Designing a minibinder against ScpB

A lone tyrosine sits among the leucines, isoleucines and phenylalanines of a largely nonpolar site on ScpB, a subunit of the SMC-Scp complex from Bacteroidota. Every structure and binding effect described here is predicted by computation rather than measured.

The target sequence is: MEHPHKQDHSLLSAVEALLFASDTGHTLEELVDMVNSYAEVTVKNINTENHLHLKEVTHEEMKQVLDELSLHLQERRAAIEIHCYGSRYQLLTKKAFHPILLHGLKQLAQKKLSRSALETLAIVAYNEPATKRTIESIRGVQSDYAVHKLLELELLKVIGQAEELGRPNLYAVTQRFLDQFGIESLDKLPKLELEDALLVANTSPDTQEEEDAEGAETPQE

The starting binder has 63 residues and two helices: GLSEEEKEEIVEFFHIAFQLPFEKLLKEYLKEGKVAESQVDIDRKNFEKLWKKEKPKLEAYLN

The two are predicted to dock like this:
């Protein structure tokens, strides 16, 4: 003779799913209400082939289900366990695994584009269509790895070959780049008047008030 | 929307996008004698002032 909850894998799995999907956990009352309301609805819709079939439960039966689920997690040496804080049951990772989780989160943060990749991407975006020579001229270093990585990430694409000697590839940014960087279209890229930052010596190094109308003969310094 | 990490990467992208051509232009003007070497640090500070004006506009757009 099977016991209702000790042998009802559907109920055990349903409670596990409810706890897993929750950010803040559930009270015992909430778990009972969710299971029982689901049981009531599924009795009314008997023609649904994929429905999980659950019987109504009491609070005491739900406590037994939670204890049984906790035992099953311990028996299979799961990385998660059930905790009850403030009358809310939650699935949490065991403390023993916090170091590997922290390590993994640091590795995910390291998946940001490198400075080299951002430089290359910026050059192509503002100088389309660009050859590798153009990229390297502006960066001052070889860009083979950065270009390869950006192609792999589908942030750059090859759109053709230049007519110059050697027929080098022409690179452009992609729709994925536009979506990821929040740009509607390439003609919407922001512009700055960079010459406004430069102090230009026109005719005399010591004179900044106005341009010399005759400045063609000034000494070059 | 966008996560704070994603917003920071986009802001960094545009900072780089303006800084690289600025540095190229600065080098060209130095070579041509249009900018004195003693003025390079001033010009770089002026570029950062322009960027500081533009950065908040970009950040507002990303929200």
């Amino acid at each position: 003779m099977e016991h209702p909850h000790k042998q009802d894998h559907s109920l055990l799995s349903a409670v596990e799913a409810l706890l897993f999907a929750s950010d803040t956990g559930h009270t015992l009352e909430e778990l009972v209400d969710m299971v029982n309301s689901y049981a009531e609805v599924t009795v009314k819709n008997i023609n649904t082939e994929n429905h999980l079939h659950l019987k109504e439960v009491t609070h005491e039966e739900m406590k037994q289900v939670l204890d049984e689920l906790s035992l099953h997690l311990q028996e299979r040496r799961a990385a998660i366990e059930i905790h009850c804080y403030g009358s809310r049951y939650q699935l949490l990772t065991k403390k023993a695994f916090h170091p590997i989780l922290l390590h993994g989160l640091k590795q995910l943060a390291q998946k940001k584009l490198s400075r080299s990749a951002l430089e290359t991407l910026a050059i192509v975006a503002y100088n389309e269509p660009a050859t590798k020579r153009t990229i390297e001229s502006i960066r001052g270093v070889q860009s083979d790895y950065a270009v390869h990585k950006l192609l792999e990430l589908e942030l750059l694409k090859v759109i053709g070959q230049a007519e110059e000697l050697g027929r080098p590839n022409l690179y452009a940014v992609t729709q994925r780049f536009l979506d990821q960087f929040g740009i509607e279209s390439l003609d919407k890229l922001p512009k700055l008047e960079l010459e406004d930052a430069l102090l230009v010596a026109n005719t005399s190094p010591d004179t900044q008030e106005e341009e010399d109308a005759e400045g063609a003969e000034t000494p070059q310094e | 929307g966008l996560s704070e990490e994603e917003k920071e990467e986009i802001v960094e992208f545009f900072h780089i996008a303006f800084q690289l051509p600025f540095e190229k232009l600065l080098k060209e003007y130095l070579k041509e004698g249009k900018v004195a070497e003693s003025q390079v640090d001033i010009d770089r500070k002026n570029f950062e002032k322009l960027w500081k004006k533009e950065k908040p506009k970009l950040e507002a757009y990303l929200n």

Each variant is made from, and compared with, the best design so far, called the incumbent, and only an improvement is carried forward. Substitutions are always in the binder.

What happens with E5K and L25A, both in helix 1? E5 only grazes target K112, while L25 rests against target L194, E195 and L198. Predicted binding is reduced. Neither new residue keeps a steady contact, and binder Y29 loses its hydrogen bond to target E195. Alanine probably leaves a gap beside the two leucines, though this pair cannot separate the substitutions.

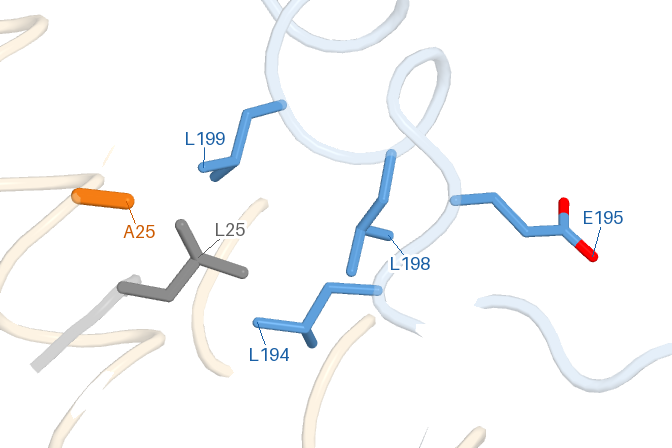
L25A is shown beside target L194, E195 and L198, with the old side chain gray, the new one orange and target residues blue. In every panel, a dashed line is a polar contact in that particular model; the text follows the consensus of the predictions, so the two can differ.

What does Y61R do near the end of helix 2? The tyrosine hydrogen-bonds to the backbone of target G182. Predicted binding is improved, and this variant becomes the incumbent. The arginine merely brushes target K188 and P190, so its contacts do not explain the gain.

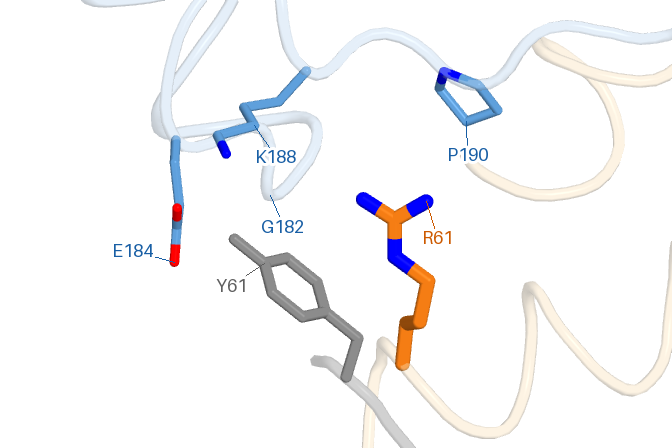
Y61R appears with target G182, K188 and P190.

How do E9D and Q19F fare in helix 1? E9 touches target K112, L113 and L118 and hydrogen-bonds to the L113 backbone, while Q19 hydrogen-bonds to target R115. Predicted binding is greatly reduced, with no reliable placement of the binder. Phenylalanine cannot replace glutamine's hydrogen bond, which may matter, but the shorter acid's share is unknown.

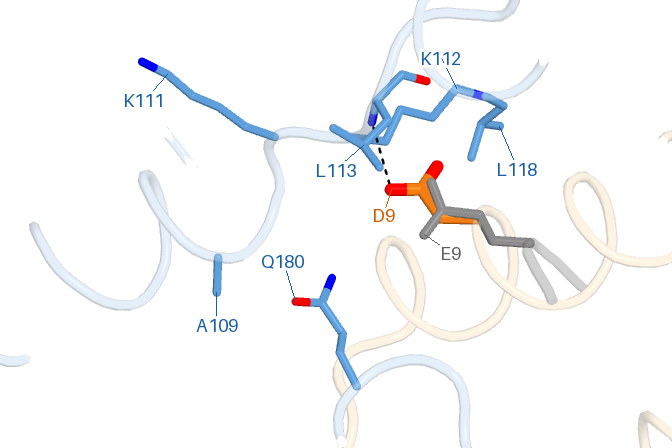
E9D is drawn near target K112, L113 and L118.

What follows from F14Q in helix 1 and Q39I in helix 2? F14 lies against target I183 and P190, and Q39 skims target L199 and A201. The pair greatly reduces predicted binding and leaves the complex uncertain. A polar amide on a nonpolar patch is a plausible cause, although F14Q is not tested alone.

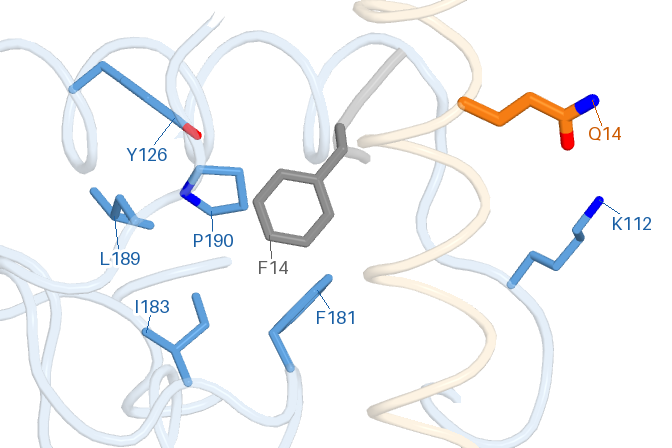
F14Q is overlaid on the earlier pose, near target I183 and P190.

What about L2F in the opening loop with K24Q in helix 1? L2 has only a glancing contact with target Q180, as K24 does with target I138. Predicted binding is improved, so both substitutions join the incumbent. F2 settles against target Q180 and G182, while Q24 remains marginal. The ring's broader surface may help, but the credit belongs to the pair.

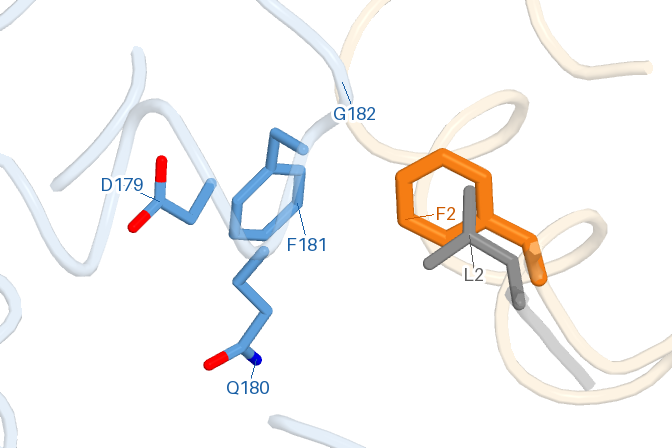
L2F appears near target Q180 and G182, with the old binder overlaid on the new pose.

How does helix 1 respond to E9K and L25I? E9 contacts target L113 and bonds to its backbone, and L25 meets target L194, E195 and L198. Predicted binding is sharply reduced, and no dependable complex emerges. Lysine may be repelled by target K112, and isoleucine's branching near the backbone may spoil the leucine's fit.

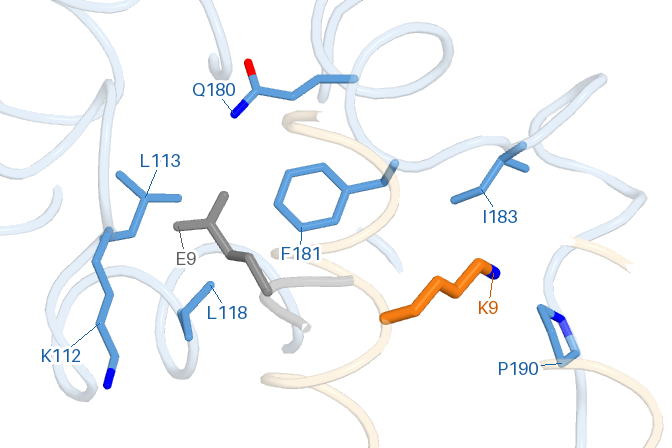
E9K is overlaid on the earlier pose, near target K112 and L113.

What is the effect of E54R in helix 2? The glutamate lies against target L192. This substitution alone greatly reduces predicted binding, and the binder cannot be placed with confidence. Arginine's bulk, or its positive charge near target K191, could be responsible.

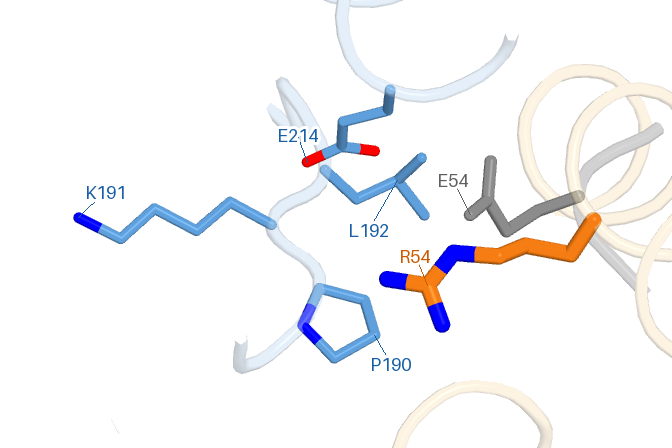
E54R is overlaid on the earlier pose, beside target K191 and L192.

What comes of F13I in helix 1? F13 nestles among target L118, L121, A122, F177 and F181. Predicted binding is greatly reduced, without a trustworthy bound arrangement. Isoleucine is also hydrophobic, so the pocket seems to need the ring's reach and shape as well.

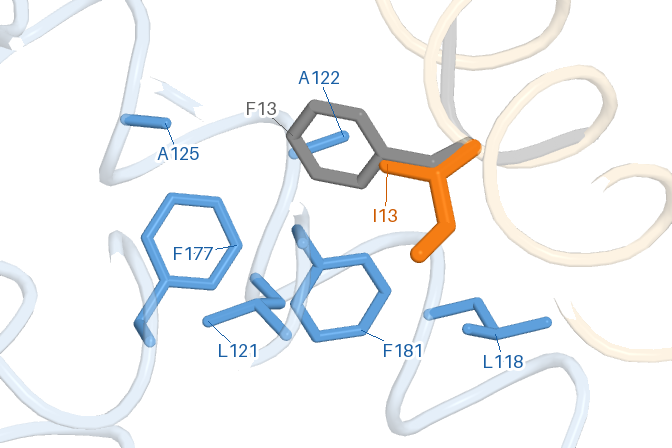
F13I is shown among target L118, L121, A122, F177 and F181.

How do F2S and R61T, at opposite ends of the binder, compare? F2 covers target Q180 and G182, while R61 brushes target K188 and P190. Together they reduce predicted binding. Neither smaller residue holds a steady contact, suggesting that at least one end benefits from a longer side chain.

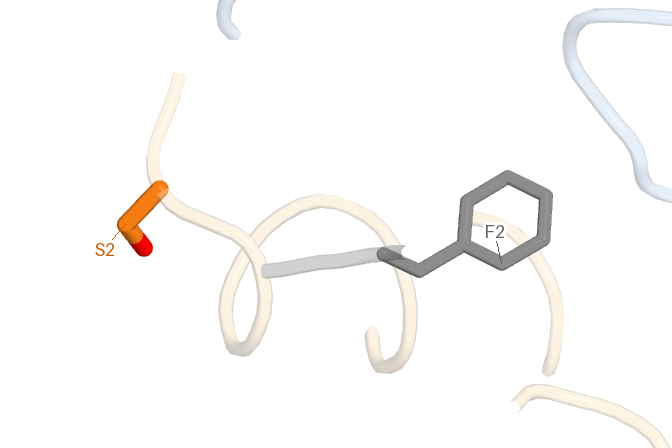
F2S is shown with the old binder overlaid on the new pose and no target residue close enough to draw.

What happens when P21E in helix 1 accompanies I42E in helix 2? P21 rests on target L194, and I42 scarcely reaches target L199. Predicted binding is improved, making this the incumbent. E21 keeps the L194 contact, E42 has no steady partner, and binder Y29 now leans on target E195. Removing proline may steady the helix, and glutamate may suit an exposed position, but neither idea is tested separately.

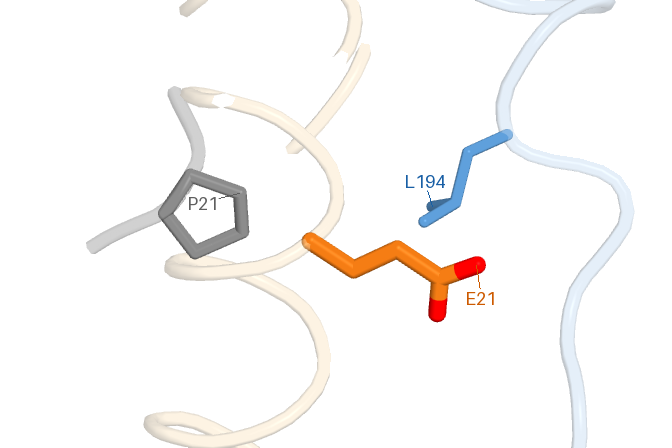
P21E is drawn beside target L194.

What does F47Q do in helix 2? The ring sits against target L194. Predicted binding is reduced. Glutamine only grazes target A197, and binder L50 shifts from target L192 toward A197. The ring probably supports the surrounding nonpolar packing.

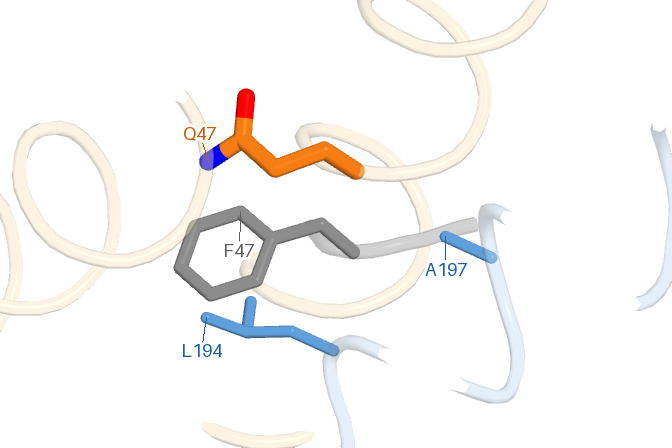
F47Q appears with target L194 and A197.

How does E5K fare alone? In the incumbent, this helix 1 glutamate has no stable target contact. Predicted binding is essentially unchanged, and lysine finds no partner either. This points to L25A as the likelier cause of the first variant's loss, although the background now differs.

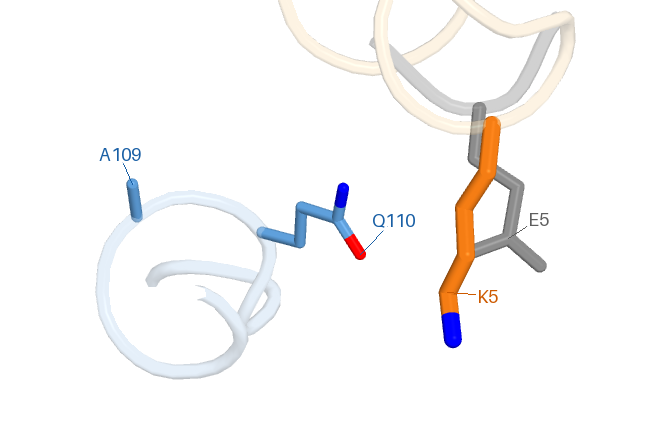
E5K is shown near target A109 and Q110.

What results from E21I and Y29S in helix 1? E21 touches target L194, while Y29 lies on target E195 and L198 and hydrogen-bonds to E195. Predicted binding stays about the same. I21 reaches both L194 and the site's tyrosine, Y126, whereas S29 loses the bond and only skims L198. A gain may offset a loss, or both may be minor.

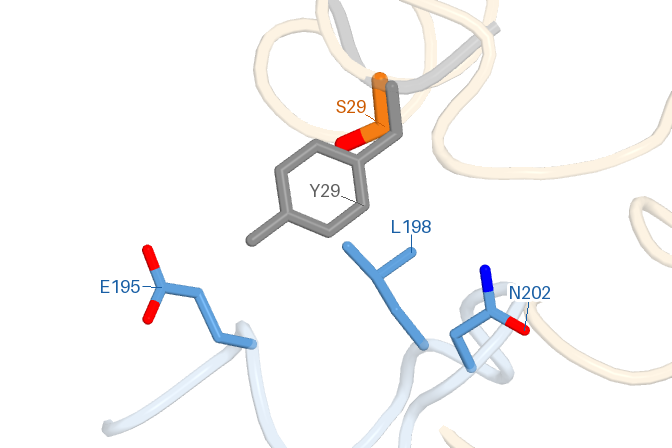
Y29S is drawn with target E195 and L198.

What about E12D with F18W, also in helix 1? E12 forms a salt bridge with target K112 and touches L118, and F18 spans target P190, K191 and L192. The pair leaves predicted binding about level. W18 hydrogen-bonds to target Y126 and the P190 backbone while still covering P190 and L192. D12 loses the salt bridge, but binder E8 takes it up, so the exchanges may balance.

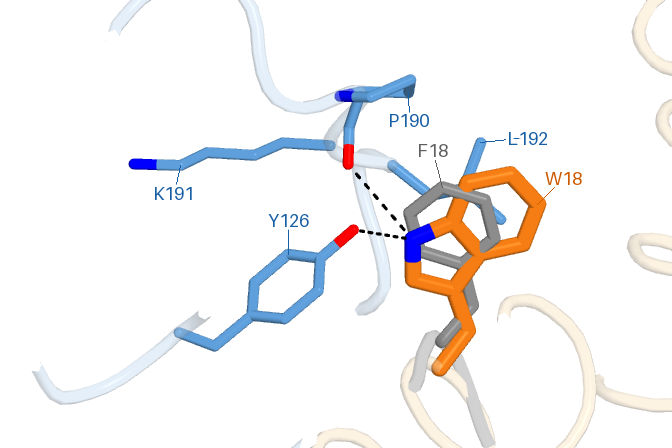
F18W appears among target Y126, P190, K191 and L192.

How do E5M and Q19A affect helix 1? E5 has no steady partner, and Q19 now only brushes target R115. Predicted binding is reduced. M5 reaches target Q180 and F181, but binder F2 loses its contact with target G182, and binder E9 its packing against target L113. Methionine may displace its neighbors, or Q19 may matter more than its light contact suggests.

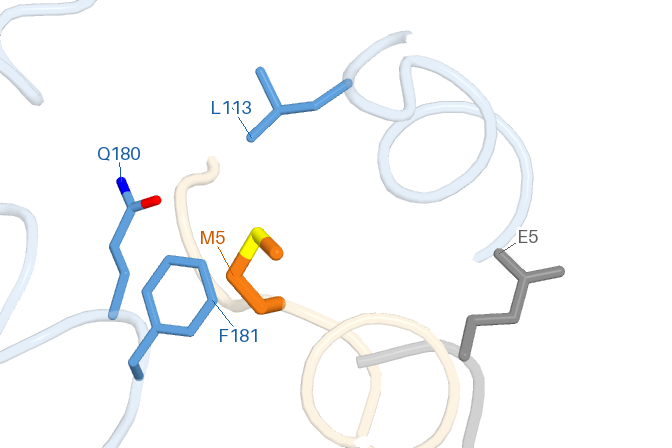
E5M appears near target Q180 and F181, with the old binder overlaid on the new pose.

What happens when E9D is paired with E21N in helix 1? E9 bonds to the backbone of target L113, and E21 rests on target L194. There is little change in predicted binding. D9 forms a salt bridge with target K112 instead, and N21 lightly touches target Y126 and L194. Aspartate's tolerance here makes Q19F the stronger suspect in the earlier E9D variant.

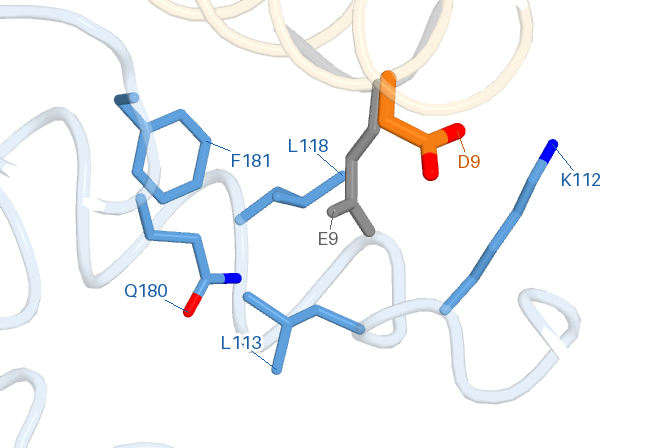
E9D is shown beside target K112 and L113.

What follows from F13Q and A17N, a turn apart in helix 1? F13 fills the pocket lined by target L118, L121, A122, F177 and F181, and A17 meets target Y126. Predicted binding is greatly reduced, and the binder's position is uncertain. Burying polar amides here is probably costly, and the F13I result suggests that losing the ring could suffice.

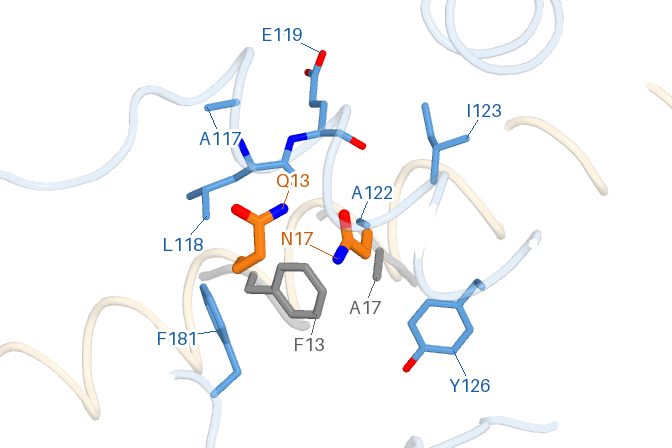
F13Q and A17N are overlaid on the earlier pose, near target L118, A122, Y126 and F181.

What does A17L do on its own? The alanine's methyl group sits against target Y126. Predicted binding is reduced. Leucine contacts target A122 and L189 instead, while binder F18, L20 and Q24 lose contacts with target K191, E119 and I138, respectively. Although binder E9 gains contacts, the extra bulk probably nudges helix 1 out of its fit.

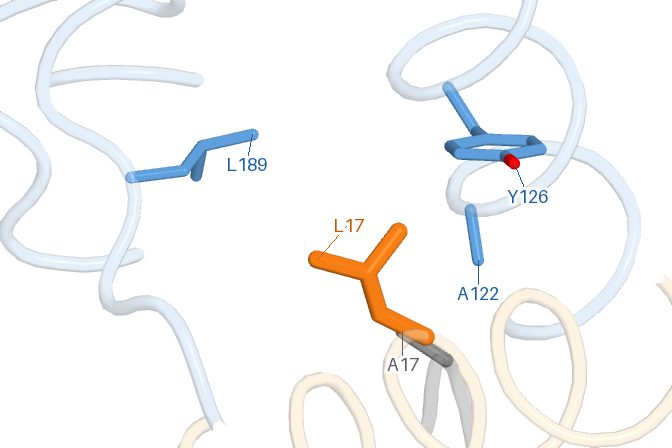
A17L is drawn with target A122, Y126 and L189.

The best design carries L2F, P21E, K24Q, I42E and Y61R, and its predicted binding is greatly improved over the start. Its sequence is: GFSEEEKEEIVEFFHIAFQLEFEQLLKEYLKEGKVAESQVDEDRKNFEKLWKKEKPKLEARLN

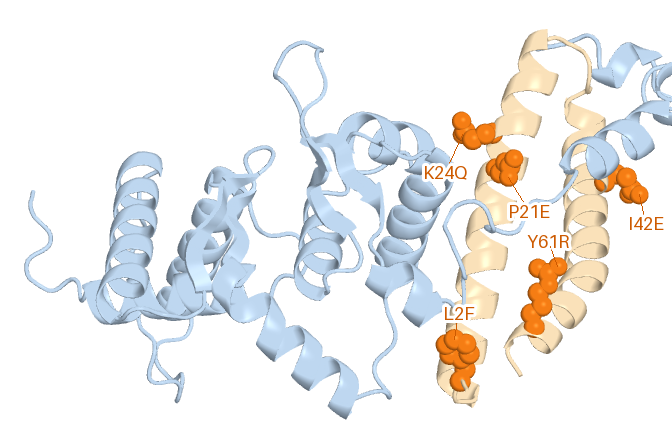
The final complex shows the target in pale blue and the binder in pale orange, with side chains that differ from the start as orange spheres.

The predictions favor a binder that keeps a closely fitted hydrophobic face. That means an aromatic F13 in the pocket between target L118 and F181, a nonpolar F14 against target I183 and P190, a small A17 beside target Y126, and either phenylalanine or tryptophan at binder position 18. Binder L25 and F47 extend this face onto the target helix bearing L194 and L198.

Around that core, the predictions favor acids at binder positions 9 and 54, glutamine at 19 and arginine at 61, along with F2 and Q24 as one pair and E21 and E42 as another. They disfavor polar or smaller replacements for the core's large side chains, extra bulk at 17, and a positive residue at 54 and possibly at 9, both of which lie near target lysines.